The target is the large ribosomal subunit protein uL23 from the Patescibacteria group: MKSPSHILLSPRITEKGAYLSEHGAYVFNVSSQANKMEIAQAVKAIYKVVPRKVTVARVPGKNRMTRGTNRTGKSAGGKKAYVYLKAGEKIELI

The starting minibinder has 66 residues: SEDEEEELREDKENLRDLREMLAEFEDALAHGKLSDEMRENIRDFIANIKEDIASLEALIAAAENQ

This is the structural model for those sequences.
């Protein structure tokens, strides 16, 4: 369907990330069109780990200046995905 | 619409999940044997979760009030 790189846009919390062996969690900016299943599959495809849990937070659009537009419409708002790994698993964000 | 109702259901489910995640990380901070670096990373994570909880709460309230 959609390619993984079109689903996982960028990490939000950096490679120094908040991990514990039991609570490894990572945050990604993801496509606003992505659902939990697509996000989990993209993580598996790119990082070769299967998340134990994916939680999605909608980021409301803000009225802010974007390159090339200055309108009160929503900026490129999106989704954040909290990706929970199994104990001991890590994602290397290089 | 059905799309808007599904979105509201998903927002509520995700809000529940974020609150659970927040509780897990707050517990880890309170009871974990963690390095200073890990503690700071967990605090940053908690701050991000709290922001997202507030955002989802606002979106859900707006949807329920029209």
């Amino acid at each position: 369907m959609k390619s993984p790189s079109h689903i996982l846009l960028s990490p939000r919390i950096t490679e120094k990330g908040a991990y514990l062996s039991e609570h490894g969690a990572y945050v990604f900016n993801v496509s606003s069109q992505a659902n939990k299943m697509e996000i989990a599959q993209a993580v598996k495809a790119i990082y070769k780990v299967v998340p134990r849990k994916v939680t999605v937070a909608r980021v409301p659009g803000k009225n802010r200046m974007t390159r090339g537009t200055n309108r009160t419409g929503k900026s490129a708002g999106g989704k954040k995905a909290y990706v929970y790994l199994k104990a001991g698993e890590k994602i290397e964000l290089i | 619409s059905e799309d808007e109702e599904e979105e509201l259901r998903e927002d509520k489910e995700n809000l529940r999940d974020l609150r659970e995640m927040l509780a897990e990380f707050e517990d880890a901070l309170a009871h974990g044997k963690l390095s200073d670096e890990m503690r700071e990373n967990i605090r940053d994570f908690i701050a991000n979760i709290k922001e997202d909880i507030a955002s989802l709460e606002a979106l859900i309230a707006a949807a329920e009030n029209q």

The site on the target is a stretch of strands carrying Ala25, Val27, Thr55, Val56, Ala57, Tyr82 and Tyr84, together with the positively charged Arg52, Lys53, Arg58 and Lys80. Nearby are Lys36, on a helix, and a loop from Lys16 to His23. The binder lays two helices against this surface, and all mutations are made in the binder. Every structure and outcome here is computed rather than measured, so real binding may differ.

With lysine in place of Leu18, tyrosine in place of Phe25 and aspartate in place of Phe45, which way does predicted binding move? Sharply downward, with no reliable pose. In the starting design, Leu18 on the first helix and Phe45 on the second share the target's Tyr82, while Phe25 rests on its Ala25 and Tyr84. Burying charges in this largely nonpolar patch is probably costly.

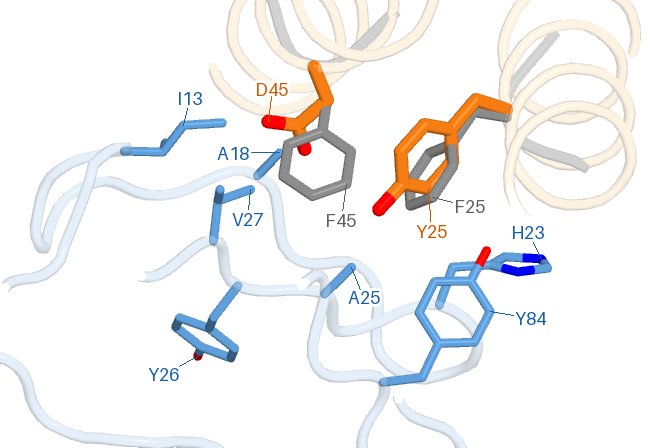
Aspartate for Phe45 and tyrosine for Phe25, overlaid on the earlier pose near target Ala25, Val27 and Tyr84, with old side chains gray, new ones orange and target residues blue. The close-ups each come from a single predicted structure, whose polar contacts are dashed; a bond that most other predictions lack is treated as absent in the text.

What do tyrosine in place of Glu7, asparagine in place of Asp11, and glutamine in place of both Glu13 and Phe25 do to predicted affinity? They lower it greatly, and the binder's placement becomes uncertain. The three first-helix acids formed salt bridges with the target's Arg58 and Lys36. Neutral replacements cannot, and glutamine lacks the ring of Phe25, so either loss may matter.

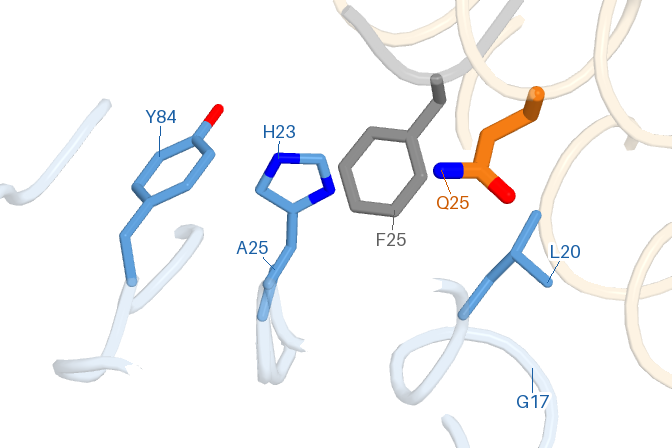
Glutamine for Phe25, with target Leu20, His23, Ala25 and Tyr84.

Would the binder be predicted to bind better or worse with arginine in place of Asp11, lysine in place of Glu13, phenylalanine in place of Leu34 and isoleucine in place of Leu56? Much worse, and no clear pose emerges. Neither leucine had much target contact. The likelier cause is the two charge reversals, which set positive side chains against the target's Arg58 and Lys36.

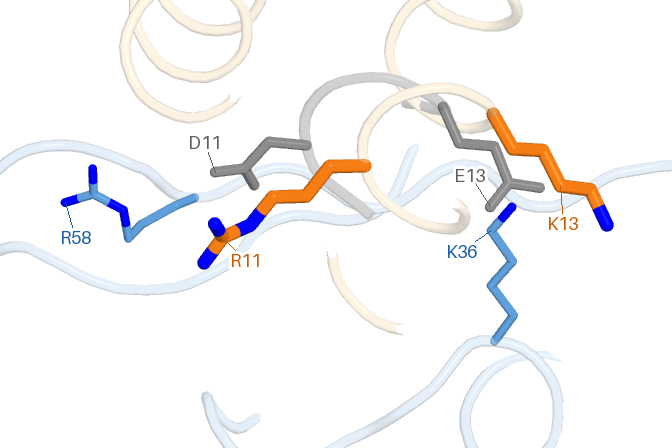
Arginine for Asp11 and lysine for Glu13, with target Arg58 and Lys36.

Is weaker binding predicted with serine in place of Glu7, threonine in place of Ile42 and glutamine in place of Asp52? Yes, far weaker binding is predicted, without a dependable pose. Glu7 paired with the target's Arg58, and Ile42 leaned on its Leu20. On the second helix, Asp52 both paired with target Lys80 and hydrogen-bonded to Tyr82. Glutamine can hydrogen-bond but lacks the charge, which may be part of the cost.

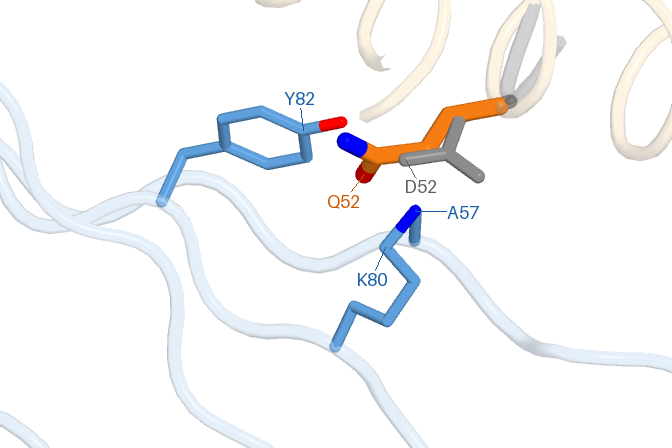
Glutamine for Asp52, overlaid on the earlier pose beside target Ala57, Lys80 and Tyr82.

Is a variant with arginine in place of Glu6, glutamine in place of Glu7, phenylalanine in place of Leu18 and asparagine in place of Ser55 predicted to bind more tightly? Yes, and it becomes the best design so far, carrying all four mutations forward. Leu18 reached the target's Thr55 and Tyr82, whereas the broader Phe18 also covers Val56 and Ala57. Asn55 trades contact with target Pro60 for a hydrogen bond to the Arg58 backbone. Gln7 still rests on Arg58 without the salt bridge, and Arg6 makes no lasting contact. Elsewhere, Glu24 switches from target Tyr84 to Arg52. The ring and the new hydrogen bond are plausible contributors, though neither is tested alone.

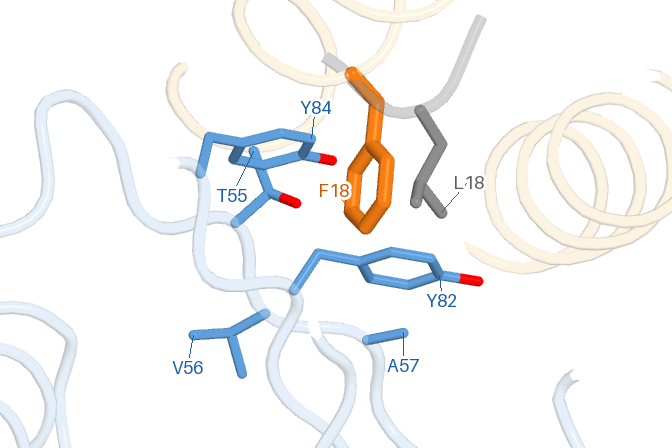
Phenylalanine for Leu18, with target Thr55, Val56, Ala57 and Tyr82.

Could glutamine in place of Asp11, lysine in place of Glu20, leucine in place of Phe25 and tryptophan in place of Phe45 weaken the interaction? Yes, a severe weakening is predicted, with the pose unresolved. Salt bridges to the target's Arg58 and Lys53 lose their acids. Leucine offers less surface than Phe25, and tryptophan may be too bulky where Phe45 fitted among target Gly17, Ala25, Val27 and Tyr82.

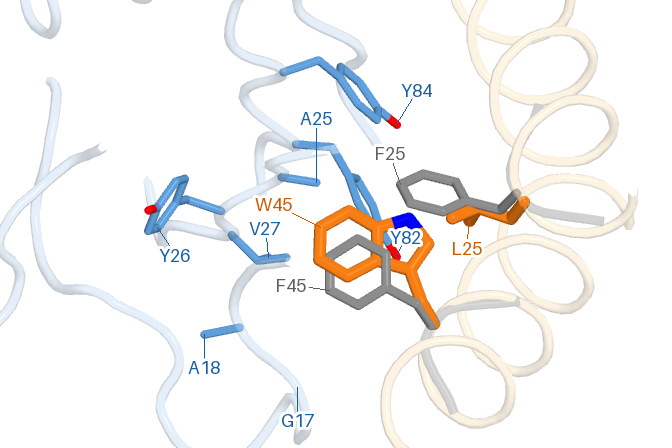
Tryptophan for Phe45 and leucine for Phe25, overlaid on the earlier pose near target Ala25, Val27, Tyr82 and Tyr84.

In which direction do methionine in place of Gln7, arginine in place of Asp17 and leucine in place of Asn48 shift modelled binding? Steeply downward, leaving no trustworthy pose. Gln7 lay against the target's Arg58, and Asn48 only grazed the target. First-helix Asp17 bridged target Lys36 and Lys53, so an arginine there would probably be repelled by both.

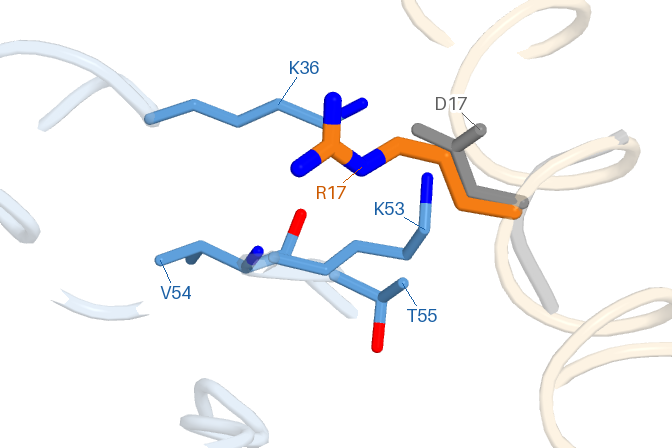
Arginine for Asp17, overlaid on the earlier pose near target Lys36 and Lys53.

How is affinity affected by glutamate in place of Gln7, leucine in place of Phe18, lysine in place of Gly32 and serine in place of Asn55? It is predicted to fall. Glu7 regains its salt bridge with the target's Arg58, and Lys32, in the binder's loop, finds target Glu22. However, Leu18 gives up target Val56 and Ala57, and Ser55 loses the backbone hydrogen bond. Two added salt bridges apparently do not make up for that.

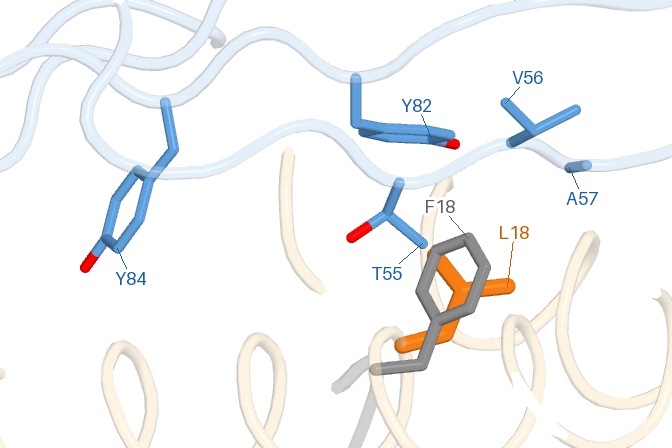
Leucine for Phe18, with target Thr55, Val56, Ala57 and Tyr82.

How does modelled binding fare with arginine in place of Asp17, lysine in place of Glu20 and leucine in place of Ile42? Far worse, and no convincing pose is found. Both acids paired with the target's Lys53, so repulsion is the natural suspect. The change at 42, against target Leu20, is chemically milder but cannot be judged separately.

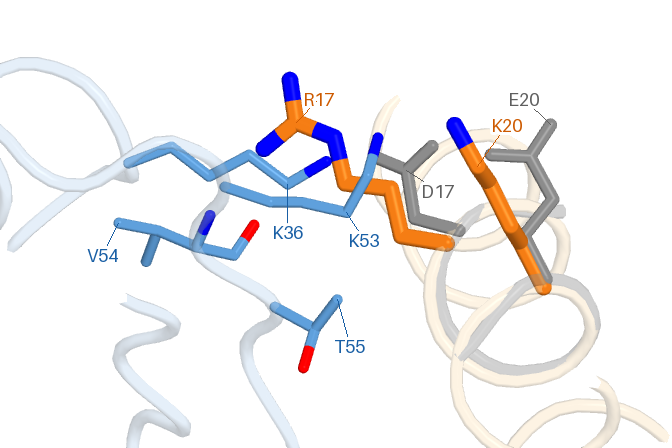
Arginine for Asp17 and lysine for Glu20, overlaid on the earlier pose near target Lys36 and Lys53.

Should one expect poorer binding with glutamine in place of Asp17, lysine in place of both Ala28 and Asn48, and tryptophan in place of Asp52? Yes, much poorer binding is expected, and the pose is undetermined. Acids serving the target's Lys36, Lys53 and Lys80 disappear, and Ala28, beside target His23, becomes long and charged. Adding two lysines near an already positive surface probably compounds the loss.

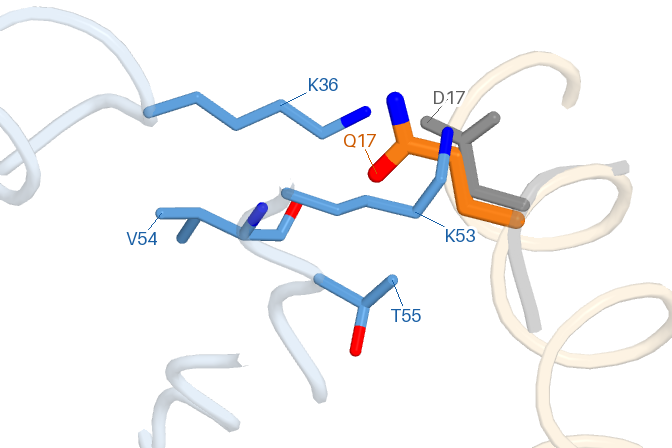
Glutamine for Asp17, overlaid on the earlier pose near target Lys36, Lys53 and Thr55.

Do phenylalanine in place of Gln7, leucine in place of Phe18 and glutamine in place of Met38 give tighter predicted binding than the best design so far? No, binding is predicted to be looser. Phe7 only skims the target's Arg58, Leu18 again misses its Val56 and Ala57, and second-helix Gln38 loses methionine's contact with its Leu20. Reduced packing at all three positions may explain the decline.

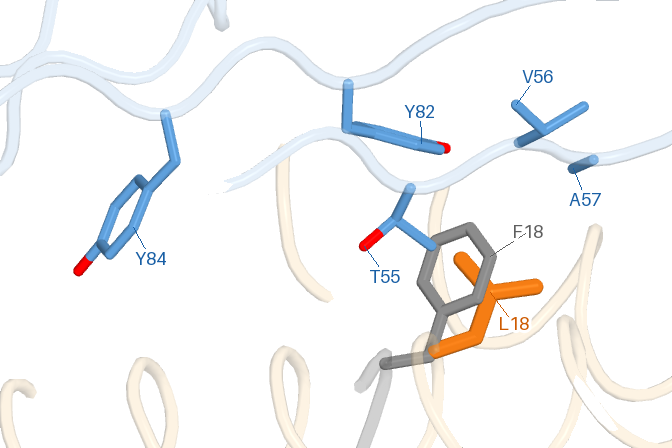
Leucine for Phe18, with target Thr55, Val56, Ala57 and Tyr82.

Might glutamate in place of Asp11, glutamine in place of Glu13 and arginine in place of Glu24 weaken the interaction? Yes, and the predicted loss is large. Glu11 keeps the salt bridge to the target's Arg58, and Glu13 had only brushed its Lys36. Arg24, however, forfeits the bridge to target Arg52, and neighboring Phe25 comes away from Tyr84. Like charges may be pushing this end of the first helix off the target.

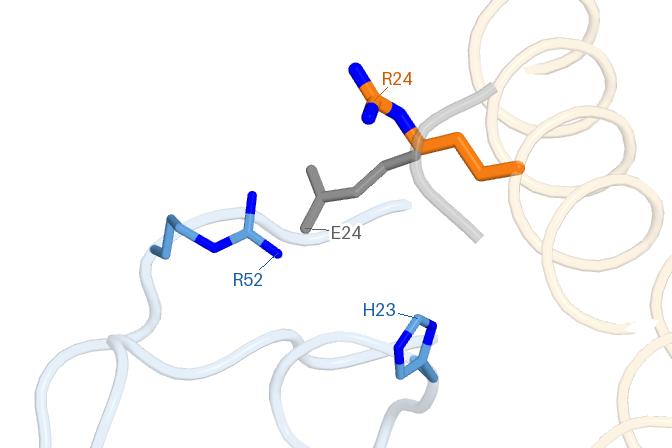
Arginine for Glu24, with target His23 and Arg52.

Which way does predicted binding go with aspartate in place of Asn14, leucine in place of Phe18 and asparagine in place of His31? Downward. Asp14 forms a salt bridge with the target's Lys36 but loses asparagine's packing and backbone hydrogen bond with Val56. Leu18 retains only target Thr55, and position 31 has no regular contact either way. Every return to Leu18 has accompanied a decline, which suggests that the ring matters, although other mutations always came with it.

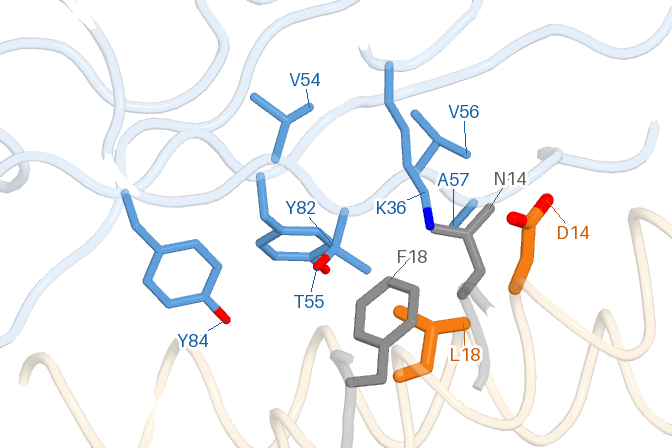
Leucine for Phe18 and aspartate for Asn14, with target Lys36, Thr55, Val56 and Tyr82.

What happens to affinity with tyrosine in place of Gln7, glutamine in place of Glu24, tryptophan in place of Phe45 and methionine in place of Asp52? The predicted affinity plunges, and no firm pose remains. The acids paired with the target's Arg52 and Lys80 are gone, and tryptophan may again crowd the space beside its Tyr82. The part played by Tyr7, at target Arg58, is unclear.

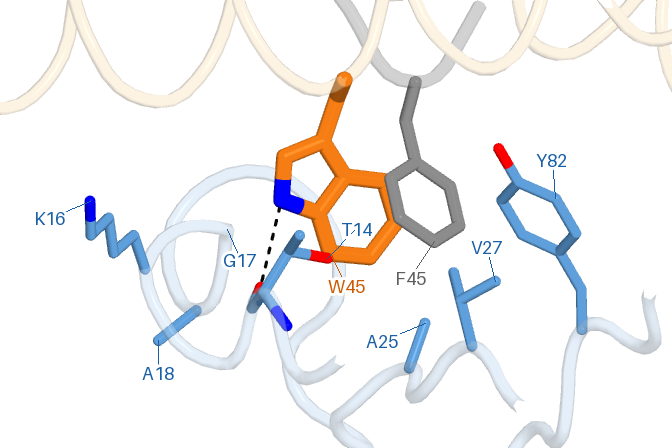
Tryptophan for Phe45, with target Gly17, Ala25, Val27 and Tyr82.

How well is the binder expected to hold with valine in place of Asp17, alanine in place of Glu20 and serine in place of Phe45? Far less well than the best design so far, with no settled pose. No charge is reversed here, but the target's Lys53 loses both acidic partners. Small, polar serine would also leave its Val27 and Tyr82 less covered.

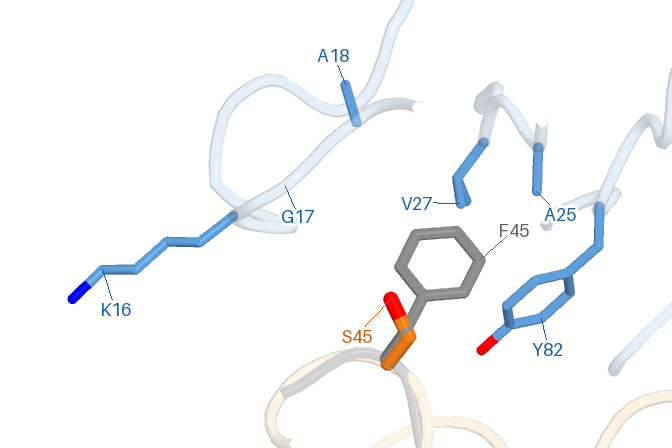
Serine for Phe45, overlaid on the earlier pose near target Ala25, Val27 and Tyr82.

Is weaker binding expected with leucine in place of Asn14, glutamate in place of Phe18 and aspartate in place of Phe45? Yes, drastically weaker binding is predicted, and the binder cannot be placed reliably. Leucine cannot make Asn14's hydrogen bonds, and both rings against the target's Tyr82 become acids. Negative charge seems to suit this target beside its lysines and arginines, but not on the nonpolar patch.

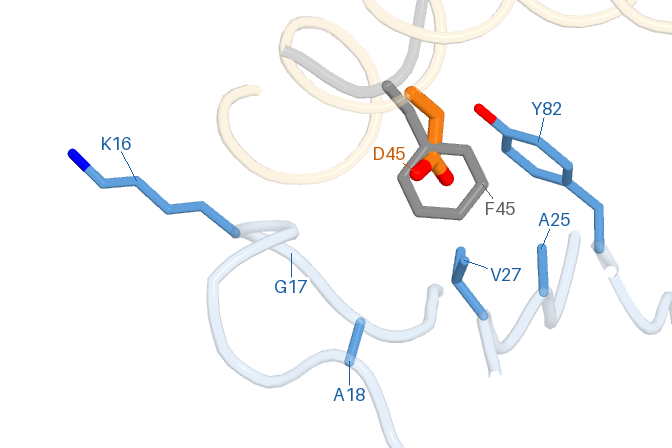
Aspartate for Phe45, overlaid on the earlier pose near target Ala25, Val27 and Tyr82.

Does the modelled binder hold more tightly with proline in place of Met21, isoleucine in place of Ala28 and glutamate in place of Asp44? Yes, it is predicted to hold much more tightly, and all three mutations pass into the new best design so far. Pro21 keeps methionine's contacts with the target's Lys53 and Tyr84, Ile28 offers its His23 a larger side chain, and the longer Glu44 lies against its Lys16, which aspartate only grazed. Elsewhere, Glu13 gains a salt bridge to target Lys36, while Asn14 loses both hydrogen bonds and Asp17 its bridge to Lys53. Proline tends to bend a helix and may reseat this one, but the contacts do not explain so large a gain.

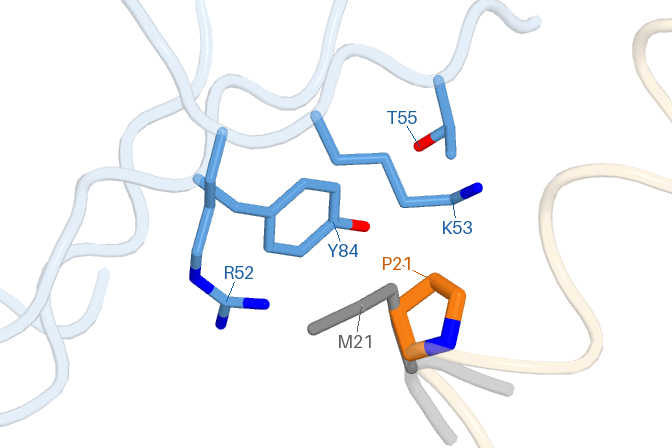
Proline for Met21, with target Lys53, Thr55 and Tyr84.

Could aspartate in place of both Glu24 and Glu40, leucine in place of Asn55 and asparagine in place of Leu56 weaken the interaction? Yes, weaker binding is predicted. Leu55 stays on the target's Pro60, and Asn56 takes over the hydrogen bond to its Arg58 backbone. The aspartates, however, lose the salt bridges to target Arg52 and Lys16, probably because they are too short to reach.

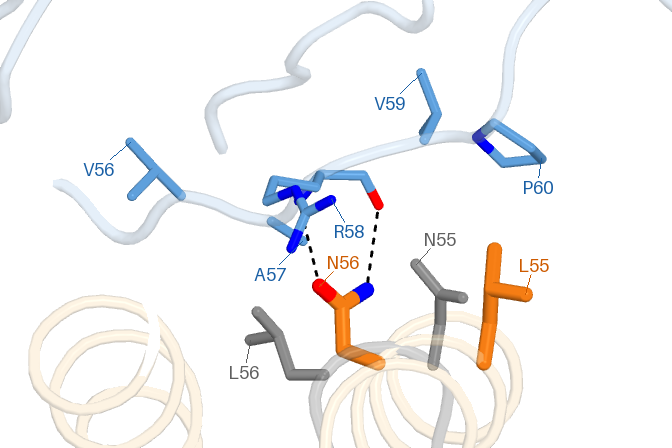
Leucine for Asn55 and asparagine for Leu56, with target Arg58 and Pro60.

In which direction does computed binding move with asparagine in place of Gln7, methionine in place of Phe25, valine in place of Phe45 and glutamate in place of Asp52? Strongly downward. Asn7 stays on the target's Arg58, and Glu52 keeps the bonds to its Lys80 and Tyr82. Met25 loses target Leu20, while Val45 only brushes Ala25, giving up Tyr19, Leu20 and Tyr82. Binder Glu40 and Asn48 also lose their bonds to the target's loop. The missing rings are the likeliest cause.

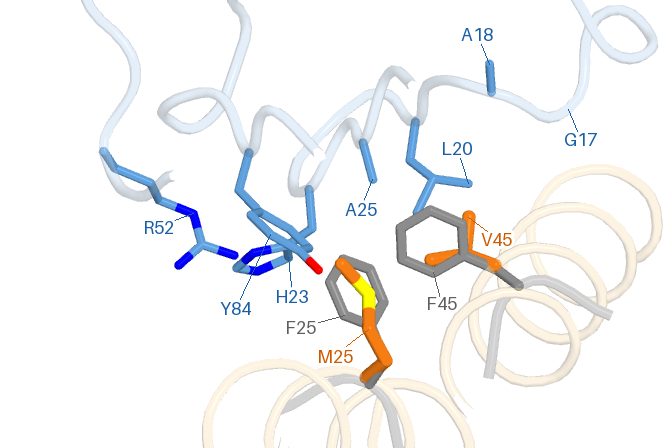
Valine for Phe45 and methionine for Phe25, with target Leu20, His23, Ala25 and Tyr84.

The best design overall carries Arg6, Gln7, Phe18, Pro21, Ile28, Glu44 and Asn55, and is predicted to bind far better than the start, with a well-defined interface: SEDEERQLREDKENLRDFREPLAEFEDILAHGKLSDEMRENIREFIANIKEDIANLEALIAAAENQ

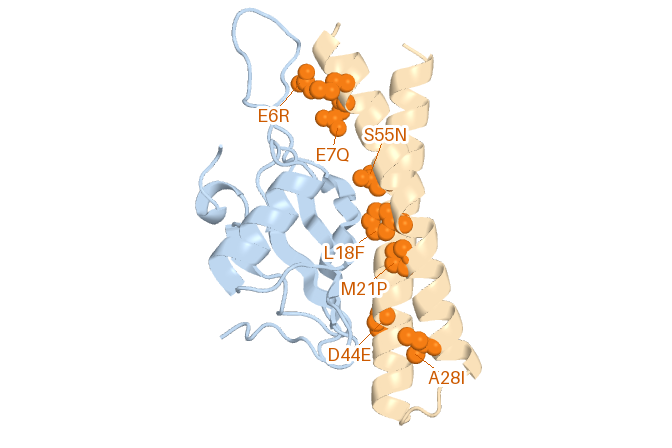
The final complex, with the target pale blue, the binder pale orange and side chains that differ from the start as orange spheres.

For this target, the predictions favor a nonpolar center bordered by acids. At the center, they favor phenylalanine at binder positions 18, 25 and 45, covering the target's Thr55 to Ala57, Tyr82, Tyr84 and Leu20, with support from binder Ile42 and Ile49. Around it, they favor binder Asp11 for target Arg58, Glu13 and Asp17 for Lys36, Glu20 for Lys53, Glu24 for Arg52, Glu40 for Lys16 and Asp52 for Lys80. Binder Asn55 supplies a backbone hydrogen bond, and Pro21, Ile28 and Glu44 are favored as a set.

The predictions disfavor positive charges facing the target's lysines and arginines, charged or smaller side chains in place of the three rings, tryptophan at binder position 45, and shortened acids at 24 and 40. Since every round combined mutations, each preference for a single position remains an inference.